# Side-chain changes in a minibinder against thioredoxin

A tryptophan just ahead of a pair of cysteines is the landmark of this site on thioredoxin from Pseudomonadota. A 75-residue minibinder was modelled against it. Each effect reported here rests on how a predicted interface was rated, so neither structures nor outcomes were measured.

Target sequence: MTDSMLITCPHCHRKNRLPVERLSANPQCGACKQSLFNGKPLALTSAQFAKHSSADLPLVIDFWASWCGPCQQFAPVFEQAASRAEPRARLIKIDTEAAPDLAARFAIRSIPTLLILHHGKEIARLNGAMPAQEFERWLLTNLPAL

Starting binder: QVRLRVTPRGSLALAERDGRSFLRFSDASGRSAVSPDAFDRPISDEELDALVRRVEEALDRGEDAADVLARLARQ

Backbone model:
Amino acid sequence: MTDSMLITCPHCHRKNRLPVERLSANPQCGACKQSLFNGKPLALTSAQFAKHSSADLPLVIDFWASWCGPCQQFAPVFEQAASRAEPRARLIKIDTEAAPDLAARFAIRSIPTLLILHHGKEIARLNGAMPAQEFERWLLTNLPAL
Amino acid sequence: QVRLRVTPRGSLALAERDGRSFLRFSDASGRSAVSPDAFDRPISDEELDALVRRVEEALDRGEDAADVLARLARQ
């Protein structure tokens, strides 16, 4: 049984070690003092992504592009899910135009593509935009327990 | 959903505008080009894969992405 987790700060990207039972207590980053969970998806560069993917929190990733109509339709669904998913997962947005290396690494062949990553392993993948209830059900089904 | 294919040189996608599909290529630096002509028929996944290979080969020869997309979309 693991008693603590490494959580990467969404603001300064420094890792913070916390007891698992403290995740729900509005923890703050030891370095920058901002909340580790702010209820919003996090847009990351490739370099920043590496800092989050090497930590312990499951990542839910929306691969998208600004010219993609269905991606834009899904964006508010993804936005609204972040506060309900935290602290169980970090919701991440990866712009495939800005991070083509990440799109290649994960073999993204259509957008939007949703991917759950945990400890470097792909747990689940889903192609296409979906309504909020369907997305919530997918998260509940596929996110690992902490 | 929108289909795309990512390569070491960038990505090729079928971008929709006014119900028509155009080729869009975005390179690793963030520059993009869109074909001036749309396809007037559906493009299969196999055809998209072939278009990706043709784009890559042309870029390897030093051709301009916009010119390549214009040529491919006319065919």

The binder's N-terminus and first strand ran along the target loop from Arg109 to Ile111. Its second and third strands faced target Trp67 and Glu97, and its first helix reached target Arg109. Each mutant was made from, and compared with, the best design so far, called the working design.

## Gln1→Arg + Arg5→Glu + Ala15→Thr

Binder Gln1 hydrogen-bonded to target Ser110, binder Arg5 lay against target Arg109 and bonded to its backbone, and binder Ala15 grazed target Trp67. The mutant ranked far worse. It could not be placed reliably on the target, so no contacts explained the loss, and no single change could be blamed.

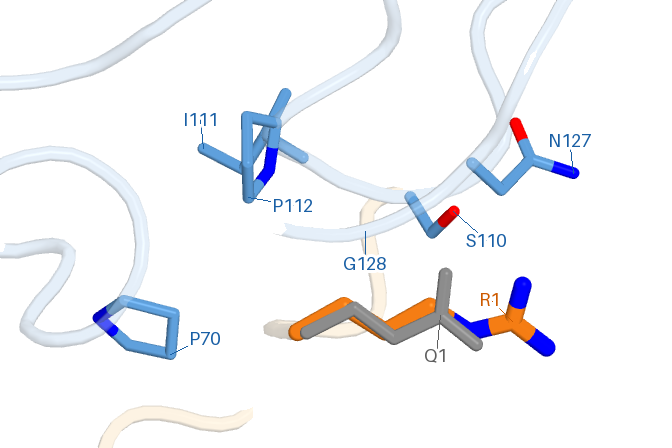
Gln1→Arg near target Ser110, Asn127 and Gly128, with the old side chain gray, the new one orange and target residues blue. Each close-up shows one of several predicted models, with close polar atoms joined by dashes; the description keeps to bonds found in a majority of the models.

## Leu4→Ala

Leu4, in the binder's first strand, paired its backbone with target Arg109 and rested against target Ser110 and Ile111. With alanine, the design ranked far worse, and its position on the target became uncertain. Alanine can make the same backbone bond, so the leucine's nonpolar bulk probably helped to seat the strand.

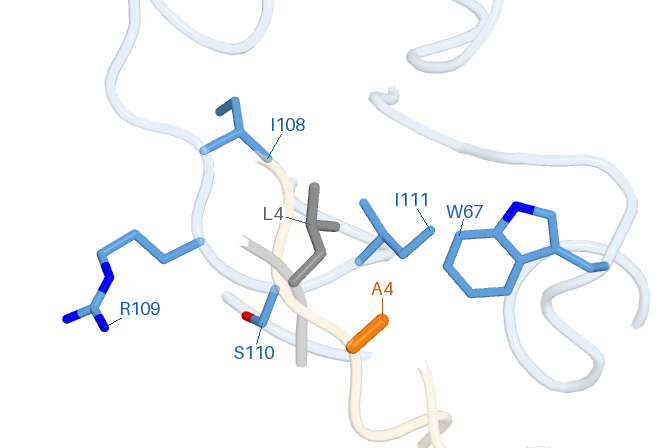
Leu4→Ala beside target Trp67 and the loop from Ile108 to Ile111.

## Gln1→His + Leu4→Phe + Arg5→Asn

Binder Gln1, Leu4 and Arg5 together lined the target stretch from Arg109 to Ile111. Replacing them gave a far worse ranking and no dependable model of the complex. A rigid phenyl ring may have fitted poorly in the leucine's place, although its effect could not be separated from the others.

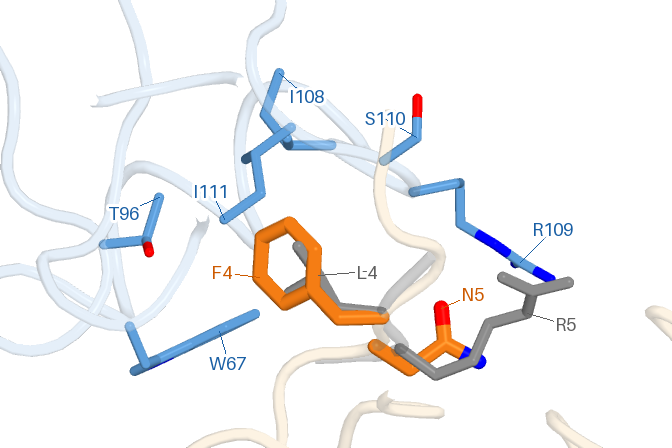
Leu4→Phe and Arg5→Asn with target Trp67, Thr96 and Ile108 to Ile111.

## Arg5→Tyr

Binder Arg5 hydrogen-bonded to the backbone of target Arg109, at the price of bringing like charges close together. The tyrosine mutant ranked worse. Its ring still lay against Arg109, and binder Leu4 gained contact with target Trp67, but the hydrogen bond was gone. Arginine's reach and flexible bonding apparently outweighed the repulsion.

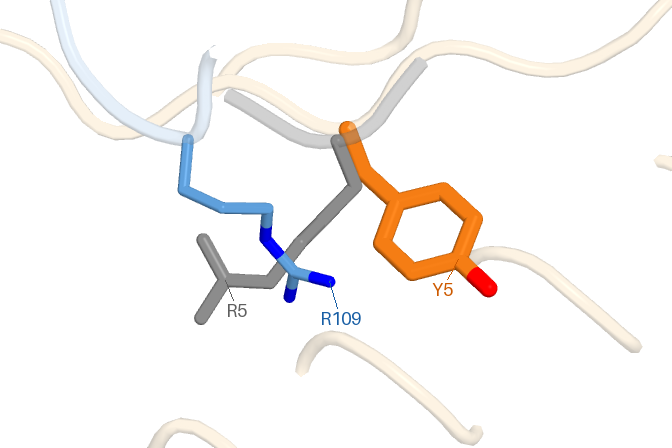
Arg5→Tyr next to target Arg109.

## Gln1→Glu + Arg5→Ile + Arg24→Leu

Binder Gln1 and Arg5 touched target Ser110 and Arg109, respectively, while Arg24, in the binder's third strand, leaned on target Trp67 and formed a salt bridge with target Glu97. This combination ranked far worse. No trustworthy arrangement emerged, perhaps because polar contacts were disturbed on both sides of the site at once.

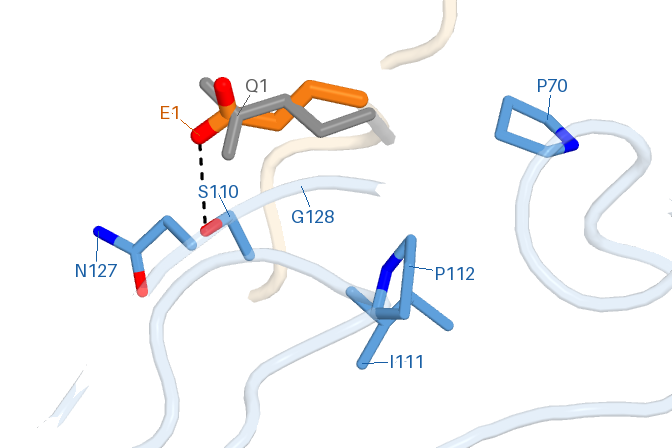
Gln1→Glu near target Pro70, Ser110 and Gly128.

## Ala15→Gln

Ala15, in the binder's second strand, only just reached target Trp67. Glutamine ranked better, and this mutant became the working design. The new side chain settled against the tryptophan, suggesting that extending beyond a methyl group helped to cover the indole ring.

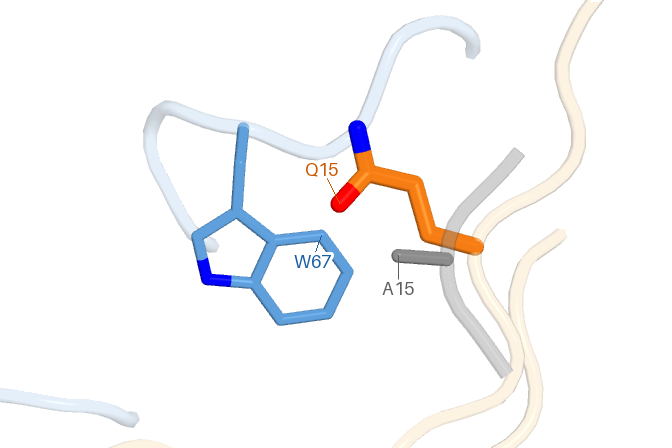
Ala15→Gln beside target Trp67.

## Phe25→Trp + Phe39→Leu + Arg54→Glu

Phe25 in the binder's third strand, Phe39 in a loop and Arg54 in its first helix had no persistent contact with the target. The mutant ranked better, and all three changes were carried forward. The new residues also stayed off the interface, but binder Leu4 gained packing against target Ile108 and Arg109. An adjustment within the binder's fold may have repositioned the first strand, though no individual change could be credited.

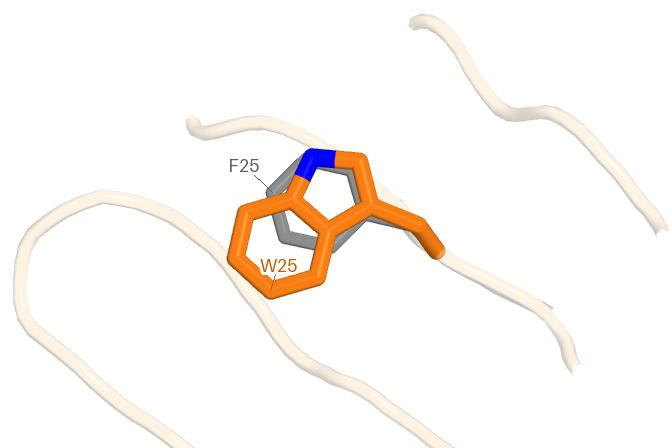
Phe25→Trp, with no target residue near enough to be drawn.

## Asp49→Glu

From the binder's first helix, Asp49 formed a salt bridge with target Arg109. Lengthening it to glutamate made the design rank worse. The bridge survived, so the contacts did not explain the result. The shorter acid may simply have held the pairing with less strain.

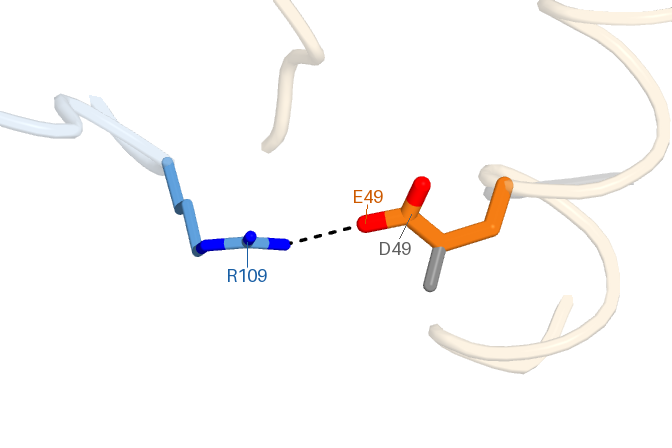
Asp49→Glu opposite target Arg109.

## Leu4→Lys + Val6→Ile + Ala13→Trp

Binder Leu4 lay along target Ile108 to Ser110, binder Val6 met target Pro100 and Ala103, and binder Ala13 touched target Trp67. The mutant ranked far worse and had no reliable placement. A charge in the leucine's snug position was a plausible cause, as was crowding by the added tryptophan.

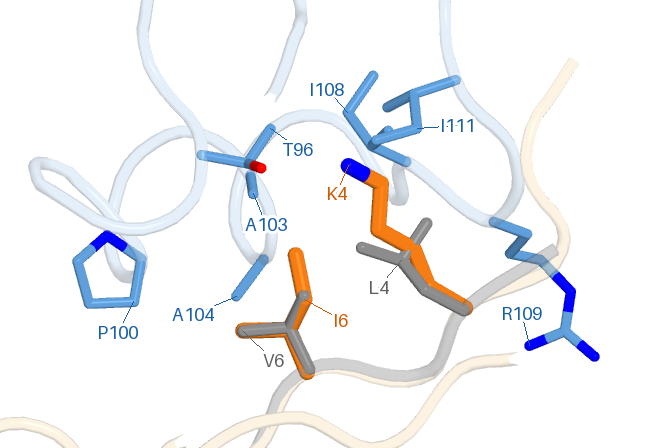
Leu4→Lys and Val6→Ile, laid onto the earlier design's pose, near target Pro100, Ala103, Ile108 and Arg109.

## Ala13→Tyr

Ala13, in the binder's second strand, contacted only Trp67 on the target. Tyrosine ranked better and joined the working design. It packed against target Trp67, Glu97 and Ile111 and hydrogen-bonded to target Thr96. Nearby, binder Val2 shifted its packing from target Pro70 to Ile111, binder Ser26 closed on target Glu97, and binder Val6 left target Pro100. The ring probably filled unused space while carrying its hydroxyl to a polar partner.

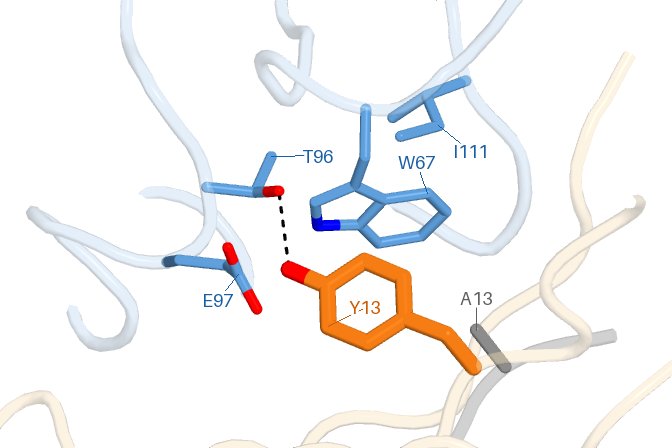
Ala13→Tyr among target Trp67, Thr96, Glu97 and Ile111.

## Tyr13→Asn

Binder Tyr13 spanned target Trp67, Thr96, Glu97 and Ile111. With asparagine in its place, the ranking was far worse. Of those partners only Trp67 remained, and the surrounding contacts shifted, with binder Gln15 losing the tryptophan. A short amide apparently could neither fill the ring's space nor reach Thr96.

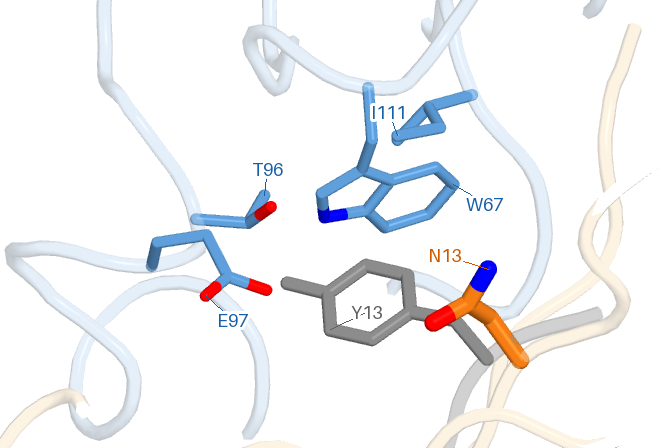
Tyr13→Asn among target Trp67, Thr96, Glu97 and Ile111.

## Gln1→Asn + Val2→Ile + Arg24→His

Binder Gln1 bonded to target Ser110 and the Gly128 backbone, binder Val2 nestled against target Trp67, Cys68 and Ile111, and binder Arg24 linked target Trp67 and Glu97. The mutant ranked far worse. In the binder, Asn1 merely brushed the surface, Ile2 kept the backbone bond to target Ile111, and His24 made no lasting contact. Binder Tyr13 also lost target Thr96 and Glu97. The missing polar contacts probably mattered, although the changes were not tested separately.

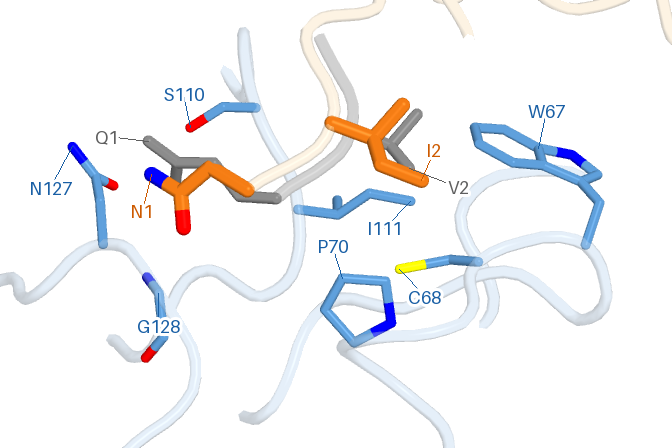
Val2→Ile and Gln1→Asn near target Trp67, Cys68, Pro70, Ser110 and Ile111.

## Val2→Glu + Leu4→Val + Val6→Glu

Binder Val2 and Leu4 paired their backbones with target Ile111 and Arg109, and binder Val6 sat on target Ala103 and Ala104. This set ranked far worse, and the prediction found no convincing way to dock it. Placing carboxylates against largely nonpolar surfaces was probably costly, and shortening the leucine may have added to the loss.

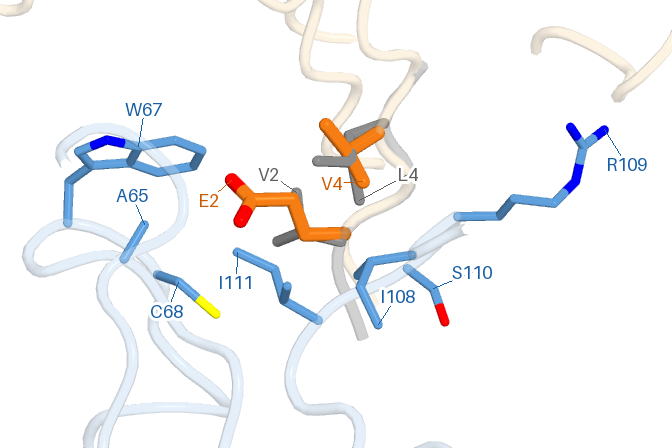
Val2→Glu and Leu4→Val, laid onto the earlier design's pose, near target Trp67, Cys68 and Ile108 to Ile111.

## Arg24→Ile

Binder Arg24 combined packing against target Trp67 with a salt bridge to target Glu97. Isoleucine ranked far worse. It still touched the tryptophan but could not pair with the acid. New hydrogen bonds, from binder Gln15 to the Trp67 backbone and from binder Ser32 to Glu97, did not compensate. This pointed to the charge pair as a major part of the arginine's contribution.

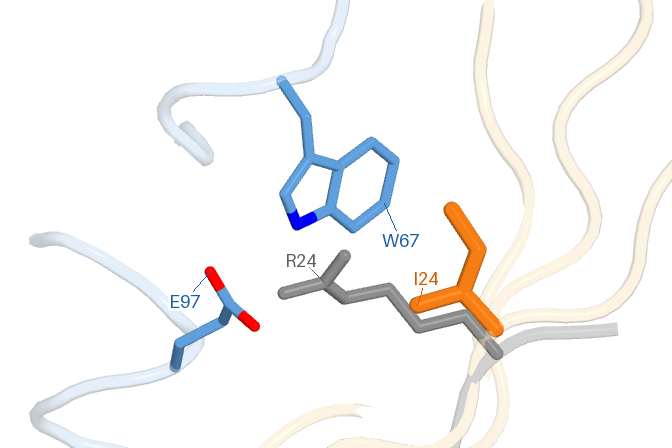
Arg24→Ile beside target Trp67 and Glu97.

## Ser32→Asn

Ser32, in the binder's fourth strand, had only glancing contact with target Glu97. The ranking was essentially unchanged, and serine was retained. Asparagine formed no steady contact, consistent with a peripheral position that contributed little.

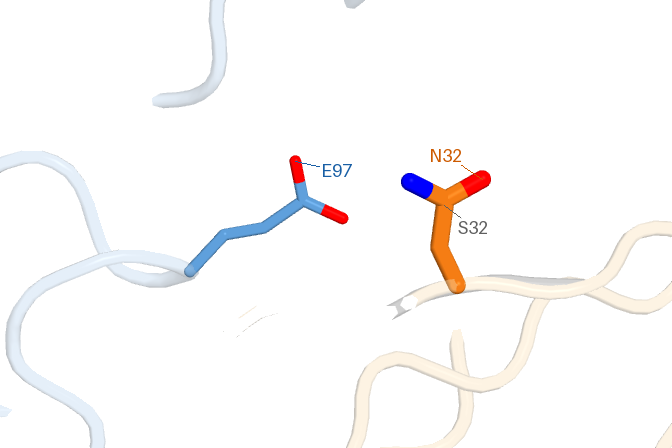
Ser32→Asn near target Glu97.

## Gln1→Met + Val6→Ile + Ala28→Pro

Binder Gln1 hydrogen-bonded to target Ser110 and Gly128, binder Val6 met target Ala103 and Ala104, and Ala28 lay in a binder loop off the interface. The mutant ranked about level with the working design and was not adopted. Binder Met1 traded the hydrogen bonds for packing against target Ser110 and Asn127, while binder Ile6 kept the valine's partners. These positions seemed tolerant, although opposing effects could have cancelled.

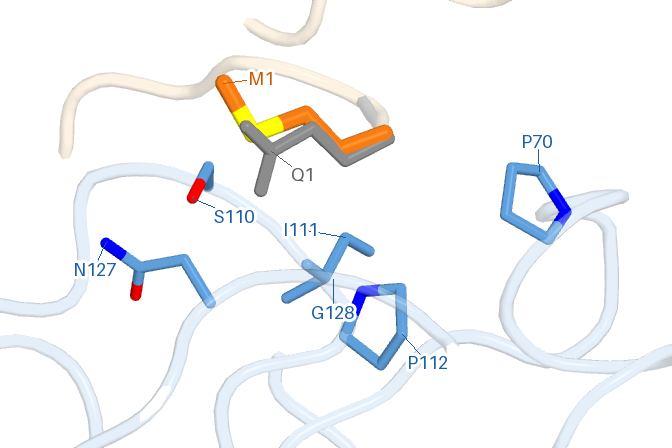
Gln1→Met near target Ser110, Asn127 and Gly128.

## Gln15→Ser

Binder Gln15 rested against target Trp67. Serine ranked about the same, so glutamine stayed. The smaller residue still contacted the tryptophan, while binder Tyr13 gained a bond to the backbone of target Glu97 and binder Val6 reached target Pro100. Glutamine's full length was apparently unnecessary in this setting.

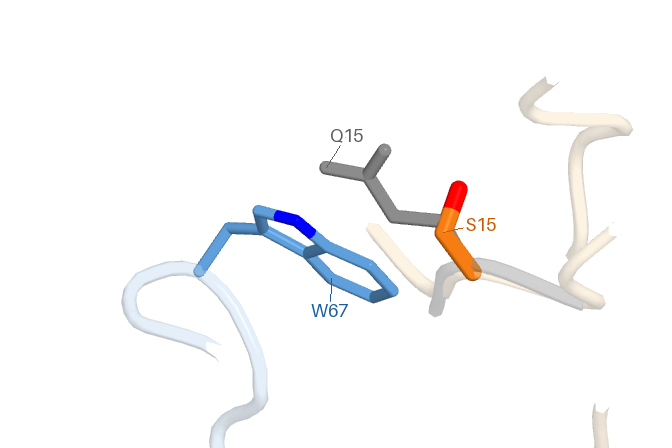
Gln15→Ser beside target Trp67.

## Leu4→His

Binder Leu4 packed along target Ile108, Arg109 and Ser110. The histidine mutant ranked far worse. It preserved the backbone pairing with Arg109 and added a hydrogen bond to the Ile108 backbone, but lost contact with Ser110. The extra bond probably could not repay the cost of putting a flat, polar ring where an aliphatic side chain had fitted.

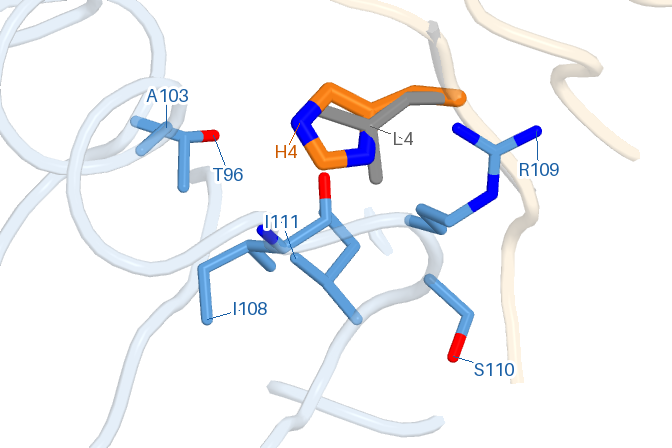
Leu4→His with target Thr96, Ala103 and Ile108 to Ile111.

## The final design

The best design overall was the one reached with Ala13→Tyr, which also carried Ala15→Gln and Phe25→Trp + Phe39→Leu + Arg54→Glu. It ranked far better than the start, and its interface was predicted with confidence.

Final binder: QVRLRVTPRGSLYLQERDGRSFLRWSDASGRSAVSPDALDRPISDEELDALVREVEEALDRGEDAADVLARLARQ

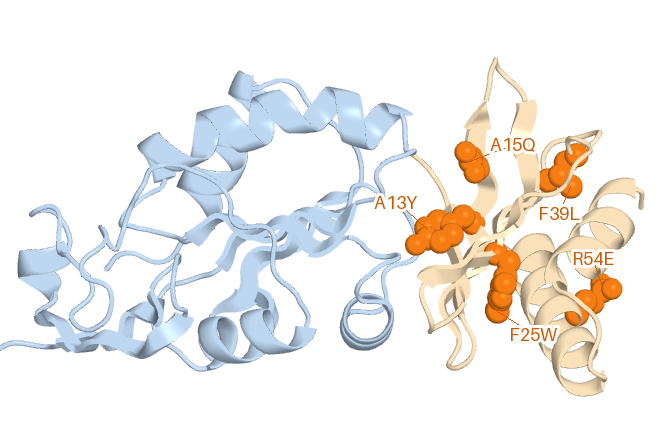
The final complex, with the target pale blue, the binder pale orange and side chains that differ from the start as orange spheres.

## What the predictions favored

Along the target's Ile108 to Ile111 loop, the predictions favored backbone pairing supported by aliphatic side chains. Binder Val2 and Leu4 supplied both, and Val6 extended the nonpolar contact to target Ala103 and Ala104. Leucine was strongly preferred at binder position 4, where alanine and histidine each caused a large loss. Evidence for positions 2 and 6 came only from combined changes.

Around target Trp67, the favored binder had a tyrosine at position 13 that also reached target Thr96, glutamine or serine at position 15, and an arginine at position 24 that paired with target Glu97, alongside a hydrogen bond from binder Ser26. Target Arg109 was best met by binder Asp49 and, despite the like charge, binder Arg5. Binder positions 1 and 32 allowed some variation, and changes away from the interface helped as a group.

The predictions argued against shrinking binder position 4 or making it polar, replacing the ring at position 13 with a short amide, removing the arginine at position 5 or 24, and lengthening the acid at position 49. Less directly, they also disfavored placing charges at binder positions 2, 4 and 6.